Engineer: A lone tyrosine stands out at this site on UPF0301 protein SAMN05216241_10343, from Alphaproteobacteria.

The target sequence is: MAHTEATSLTGQLLVAMPTMGDPRFERAVIYVCAHNDEGAMGLIVNKLVNALTFAELLDQVGIETEGARTDVGIHFGGPVETSRGFVLHSTDYVQEGSLQVTDEMALTATLDVLRDIAHYQGPRRHLLALGYAGWGPGQLDQEIQANGWLNVAADEELIFGTATDGTWERAIGKLGFDPSSLSGHAGHA

The starting 65-residue minibinder is: EPFFYAIDDGDSPEARRSPAFFEREFRRARARSGARRPAAEVPEEELFFFVKSPRIRALLRRLRR

Predicted starting complex, target first:
């Protein structure tokens, strides 16, 4: 058991503070897939790659598109390794090698989950992302203490909902803060 | 605000020397599931899918600025 488990943010959402100076994360909401003494990793849930269709992605990775669904959005998961893909999903779907994040959420990165989604055999809830956000050992902890992020409990509507334009405001609102009041300070300190 | 909001963007030499946290966690999960080959013996491409189209990569580079 990791000695920092009580401070682990695994399975929570991070909400970028309004004064975030890094434009890659302006108004980003990040689901934390893993956080421990070795580091942390997460996926931005509220930024879409609108110019890329699911059919184009399937074709590029060699998955048969005949009869495949077309209604899967592609998210910009973060700036690291943007060619690498991940699926955050509900745990009604199990696969050898999936990373179980919580009782309700898992992360899978194989072609098999993508193929299963394409042909209606996948998890009930899913978010397909290209790229990710990464933190080194202790770095996310330090950024929280420096008021770079607010953390909030996971909310499936925030994560899997289709109205991504308002996700940041809804996340801030669930913490009881008015987004306009957050200029220049963090709500968790 | 301090620049400790350094989410690894994958372009720095330090980022390339620090293996992705997801990769380690995924390999551990695969080992726990009883896969016939240990993850250390499996090429990375068999564990993860990648988008390799030049057009798609160019699009994604513009997004990560």
């Amino acid at each position: 058991m990791a000695h920092t488990e009580a401070t682990s943010l695994t399975g929570q959402l991070l909400v970028a503070m309004p004064t975030m100076g890094d434009p890659r994360f302006e108004r980003a909401v990040i689901y934390v897939c893993a956080h421990n003494d070795e580091g942390a990793m997460g996926l931005i849930v509220n930024k879409l790659v609108n110019a890329l269709t699911f059919a184009e992605l399937l074709d590029q990775v060699g998955i048969e598109t005949e009869g495949a669904r077309t209604d899967v959005g592609i998210h910009f998961g973060g700036p690291v390794e943007t060619s690498r893909g991940f699926v955050l999903h509900s745990t009604d779907y199990v696969q050898e090698g999936s990373l179980q994040v919580t009782d309700e959420m898992a992360l899978t990165a194989t072609l098999d989950v993508l193929r299963d989604i394409a042909h209606y055999q996948g998890p009930r809830r899913h978010l397909l992302a290209l790229g990710y956000a990464g933190w080194g050992p202790g770095q996310l902890d330090q950024e929280i203490q420096a008021n770079g992020w607010l953390n909030v409990a996971a909310d499936e509507e925030l994560i899997f909902g289709t109205a991504t334009d308002g996700t940041w405001e809804r996340a801030i609102g669930k913490l009881g803060f008015d987004p306009s009041s957050l200029s220049g300070h963090a709500g968790h300190a | 605000e301090p620049f400790f909001y350094a989410i690894d963007d994958g372009d720095s030499p330090e980022a390339r020397r620090s293996p992705a946290f997801f990769e380690r966690e995924f390999r551990r999960a695969r080992a726990r599931s009883g896969a016939r080959r240990p993850a250390a013996e499996v090429p990375e491409e068999e564990l993860f899918f990648f988008v390799k189209s030049p057009r798609i990569r160019a699009l994604l580079r513009r997004l990560r600025r």

How do they meet?

Analyst: Every structure and effect here is computed, with no laboratory measurement. The binder's first helix lies against that tyrosine, Tyr132, and target Met41 and Phe86. A binder loop forms backbone hydrogen bonds with target Ser83, Gly85 and Ala109, and the second helix covers target Val49 and Phe76.

Engineer: Is the binder variant Phe48→Val/Phe49→Gln/Leu60→Ile predicted to bind less or more avidly than the start?

Analyst: Less avidly, by prediction, so the start remains our reference, the best design so far. Originally, both loop phenylalanines touch target Ala109, Phe49 also reaches target Leu111 and Leu114, and Leu60 meets target Val49, Thr82 and Leu130. Polar glutamine may suit that greasy patch poorly, but the variant cannot be placed reliably, and no mutation is isolated.

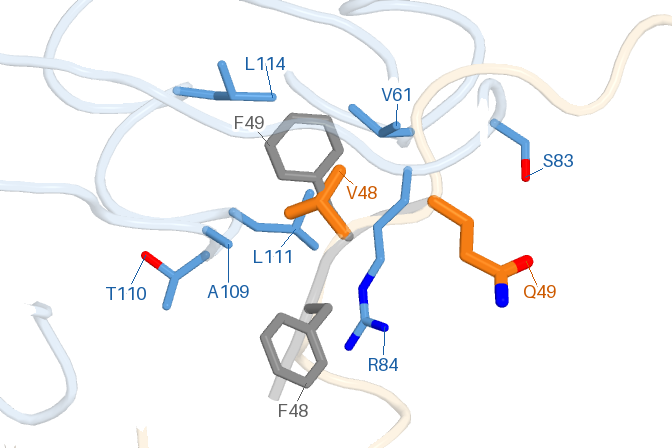
Phe48→Val/Phe49→Gln near target Ala109, Leu111 and Leu114, with old side chains gray, new ones orange and target residues blue. Dashes in these pictures mark polar contacts in a single prediction; the description keeps to bonds found in a majority of the models.

Engineer: Does Phe21→Val gain or lose modelled affinity?

Analyst: It loses predicted affinity. This first-helix ring lies across target Ala34, Asn36 and Glu38 through Met41. Valine is probably too short to cover that surface, though the variant's placement is uncertain.

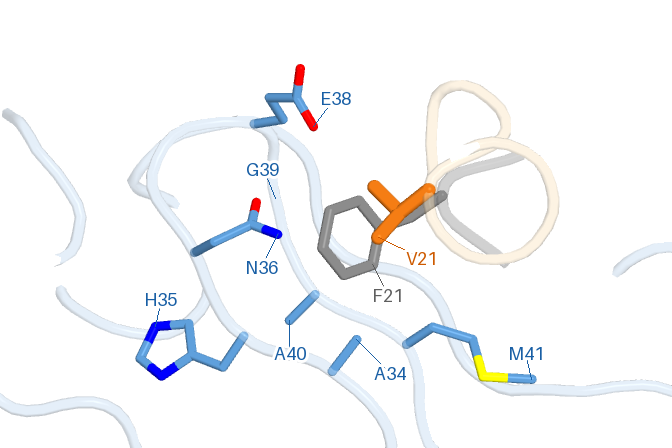
Phe21→Val near target Ala34, Asn36, Gly39 and Met41.

Engineer: Is weaker binding predicted for Leu60→Gly?

Analyst: No, comparable binding is expected. Glycine gives up leucine's packing in the second helix and only grazes target Thr82. The binder shifts, however, bringing its Ile56 onto target Leu130 and its Leu63 onto target Arg24 and Pro79, which may compensate. The reference stays.

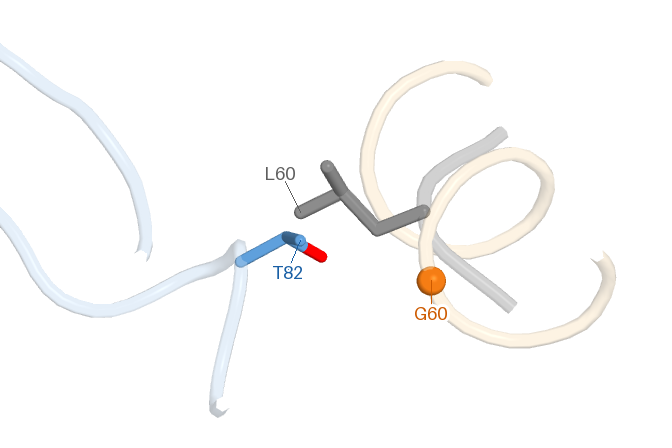
Leu60→Gly near target Thr82, with the old binder overlaid on the new pose.

Engineer: How does Pro19→Trp alter the interaction?

Analyst: The modelled interaction is enhanced, making this the reference. Proline, in the first helix, has no consistent target contact. Tryptophan rests against target Glu81, Arg84, Phe86 and Tyr132, while its backbone and binder Ser18 hydrogen-bond to that tyrosine. The broad ring plausibly buries unused surface, and replacing proline frees a backbone NH.

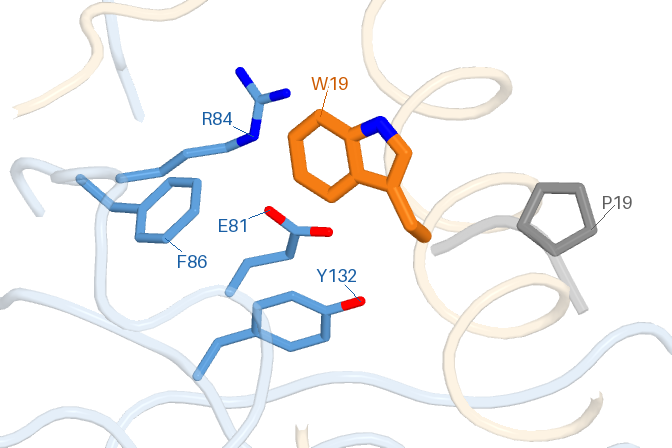
Pro19→Trp among target Glu81, Arg84, Phe86 and Tyr132.

Engineer: What does Arg30→Gln do to the computed strength of the complex?

Analyst: Nothing notable is predicted, so arginine stays. From the first helix, it forms a salt bridge with target Glu96 and touches Gly97, whereas glutamine merely brushes Glu96. The bridge apparently adds little, as is common when water competes for the charges.

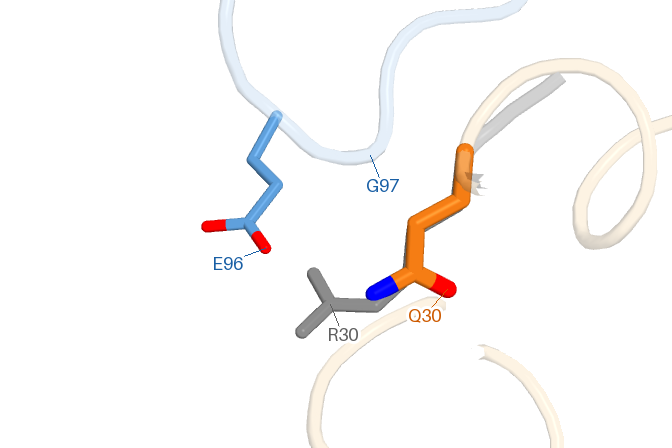
Arg30→Gln beside target Glu96 and Gly97.

Engineer: Is Arg64→Ala expected to bind less or more avidly than the reference?

Analyst: More avidly, the prediction says, and it is carried forward. At the second helix's end, arginine contacts target Phe76, Pro79 and Thr82. Alanine keeps the first two, and its backbone hydrogen-bonds to target Arg24. Removing a positive charge may let that target arginine approach.

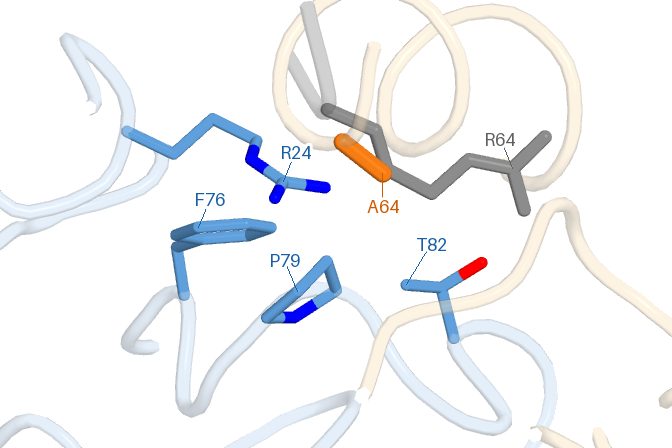
Arg64→Ala near target Arg24, Phe76, Pro79 and Thr82.

Engineer: Is predicted affinity gained or lost with Phe22→Val?

Analyst: A gain is computed, and the reference takes valine. This first-helix position still meets target Met41, Phe86 and Tyr132, losing Leu107, while binder Phe26 picks up target Phe86 and Ala109. The smaller side chain may give the neighbouring ring room to settle.

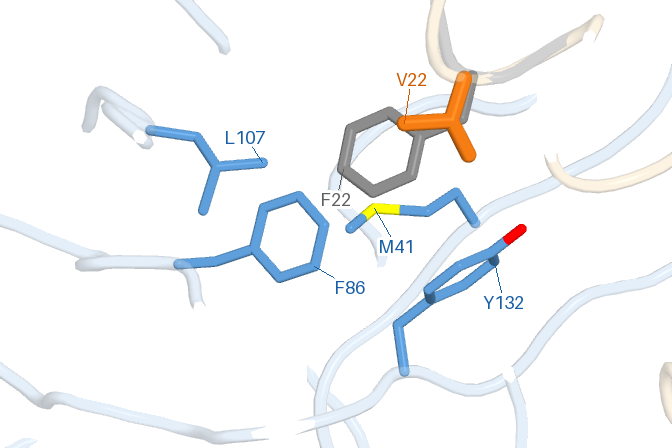
Phe22→Val among target Met41, Phe86, Leu107 and Tyr132.

Engineer: Should we expect Phe26→Tyr/Ser53→Thr/Arg57→Thr to bind less well?

Analyst: Yes, far weaker binding is predicted. In the first helix, tyrosine hydrogen-bonds to the backbone of target Leu107 but loses phenylalanine's contacts with target Phe86 and Ala109. Loop position 53 still meets target Gln60, and second-helix position 57 loses a faint touch on target Ser83. A hydroxyl may displace the ring from its hydrophobic seat, though either threonine could contribute.

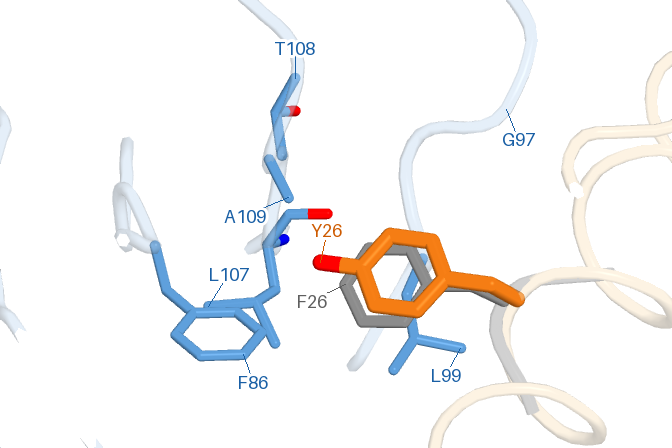
Phe26→Tyr among target Phe86, Leu99, Leu107 and Ala109.

Engineer: State how Leu60→Trp changes the interaction.

Analyst: The predicted interaction is diminished. Tryptophan leaves leucine's place on target Val49, Thr82 and Leu130 for Arg24, Phe76, Gly78 and Pro79, and binder Ser53 loses target Gln60. Since glycine is tolerated, excess bulk seems costlier here than missing packing.

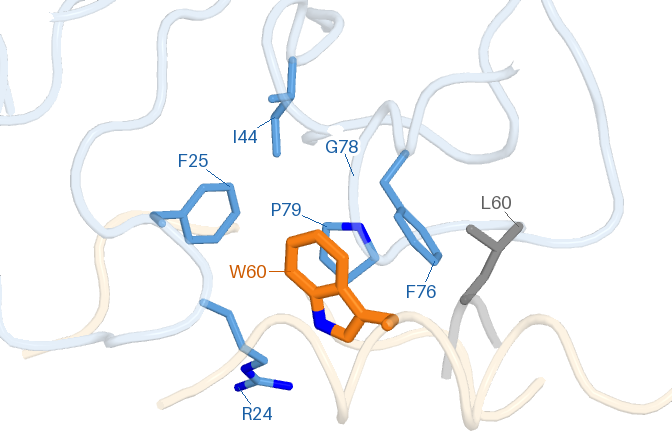
Leu60→Trp near target Arg24, Phe76 and Pro79, with the old binder overlaid on the new pose.

Engineer: What does Ile7→Asp do to the complex?

Analyst: Nothing notable to its computed strength, and isoleucine stays. This loop residue skims target Pro79 and Val80, while aspartate skims Arg24 and Pro79. Such marginal contact probably explains why a charge is tolerated.

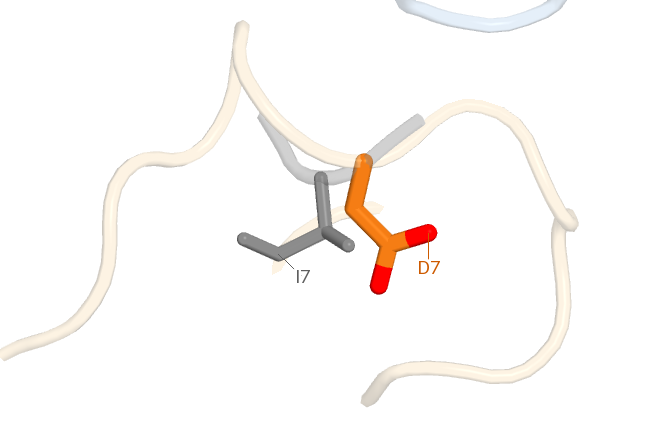
Ile7→Asp, with no target residue close enough to draw.

Engineer: Is predicted binding less or more avid with Glu46→Gln?

Analyst: Less avid, as modelled. The mutation removes a negative charge from the central loop, but both residues only graze target Thr110. The contacts do not explain the loss.

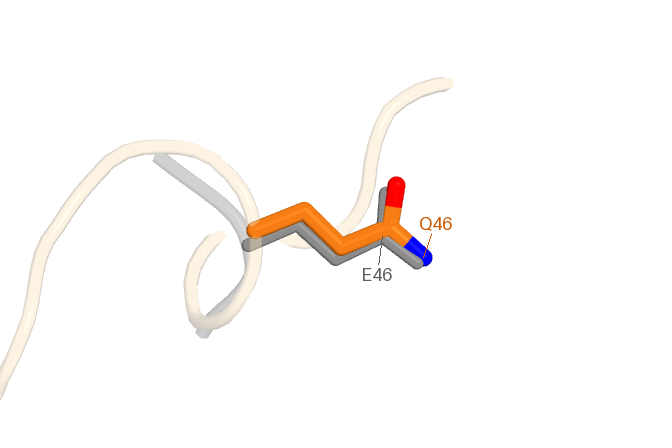
Glu46→Gln, with no target residue near enough to show.

Engineer: Does Phe3→Trp/Arg24→Ala/Leu63→Lys gain or lose computed affinity?

Analyst: Neither; predicted affinity is conserved, and the reference stands. Loop position 3 gives up packing against target Met20, Glu143 and Gly148, which binder Phe4 takes over. Alanine removes a first-helix salt bridge to target Glu38. In the second helix, lysine keeps target Phe76 and trades Val49 for a hydrogen bond to the backbone of target Leu48. Losses and gains may cancel.

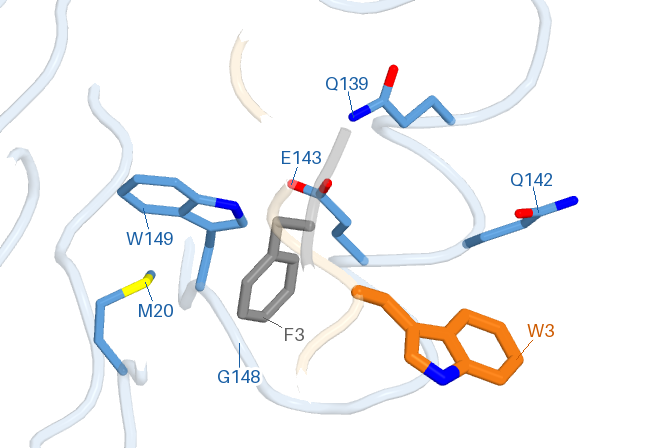
Phe3→Trp near target Met20, Glu143 and Gly148.

Engineer: Is poorer binding expected with Phe4→Pro?

Analyst: No, similar binding is predicted, and phenylalanine stays. It lies along target Gly134, Trp135, Gly136 and Gln139, with a backbone hydrogen bond to Glu143. Proline makes only glancing contacts, while binder Tyr5 gains a backbone hydrogen bond to target Arg24. This terminal loop seems able to rearrange cheaply.

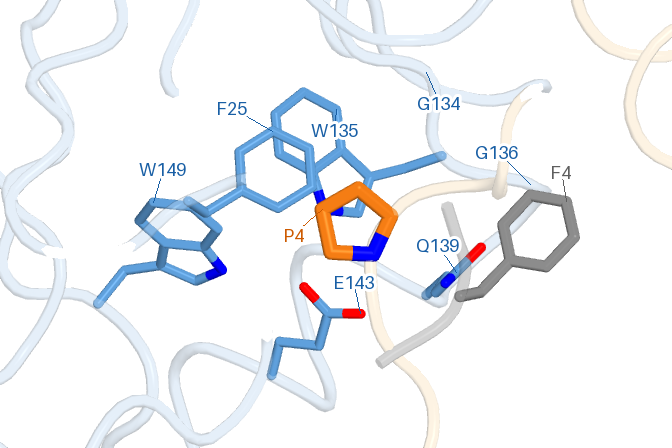
Phe4→Pro near target Gly134, Trp135, Gln139 and Glu143.

Engineer: How does Arg30→Phe/Phe50→Glu/Leu60→Met affect the interaction?

Analyst: It is enhanced in the prediction, and all three enter the reference. Phe30 rests on target Glu96, replacing the salt bridge. In the central loop, Glu50 loses phenylalanine's packing against target Arg84 but keeps Ser83 and hydrogen-bonds to it. Met60 retains leucine's partners and adds target Phe76, perhaps because a flexible chain fits where tryptophan cannot. No single mutation can take the credit.

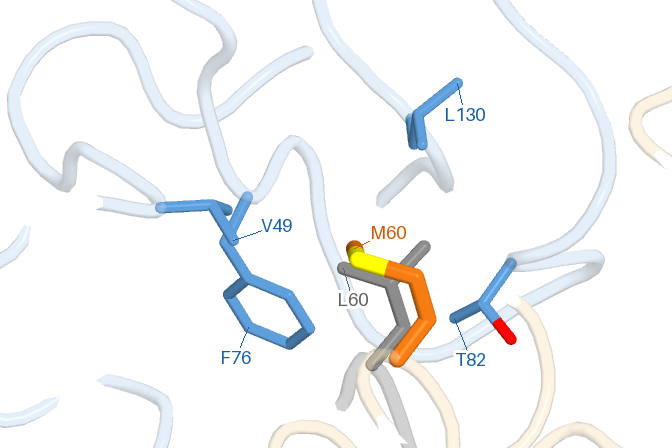
Leu60→Met among target Val49, Phe76, Thr82 and Leu130.

Engineer: What does Val22→Met/Ala29→Lys/Arg65→Pro do to the modelled strength of the complex?

Analyst: Weakens it, by prediction. Met22 keeps valine's partners, first-helix Lys29 meets target Leu99 as alanine does, and the terminal proline presses on target Arg24, which arginine only brushes. However, binder Phe26 loses target Phe86, and binder Arg28 loses its salt bridge to target Glu38. Renewed crowding at position 22 would fit valine's advantage over phenylalanine, but the mutations are not separated.

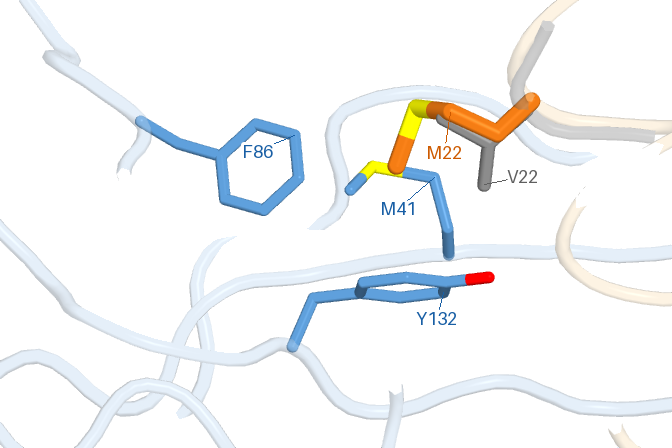
Val22→Met beside target Met41, Phe86 and Tyr132.

Engineer: Which design is best overall?

Analyst: The one carrying Pro19→Trp/Phe22→Val/Arg30→Phe/Phe50→Glu/Leu60→Met/Arg64→Ala. Its predicted binding is far better than the start's, and its interface is modelled with confidence.

Its sequence is: EPFFYAIDDGDSPEARRSWAFVEREFRRAFARSGARRPAAEVPEEELFFEVKSPRIRALMRRLAR

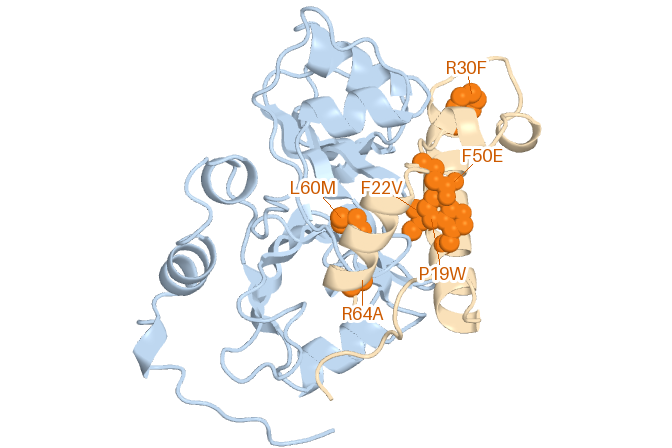
The whole final complex, with the target pale blue, the binder pale orange and side chains that differ from the start as orange spheres.

Engineer: What does this target want from a binder?

Analyst: The predictions favor a first helix with carefully sized hydrophobic side chains: tryptophan at 19 against target Tyr132, phenylalanine at 21 across target Ala34 and Gly39, and compact valine at 22 beside a phenylalanine at 26 that reaches target Phe86.

In the central loop, they favor keeping Glu46, for unclear reasons, and the backbone pairing with the target. Grouped mutations also support Phe48 and Phe49 near target Ala109, and Glu50 at target Ser83. The second helix does best with small, uncharged alanine at 64 near target Arg24, and accommodates leucine or methionine at 60. Binder positions 4 and 7 appear forgiving.

They disfavor shrinking position 21 to valine or enlarging 60 to tryptophan. Tyrosine at 26, glutamine at 49 and methionine at 22 also deserve caution, although each appears only alongside other mutations.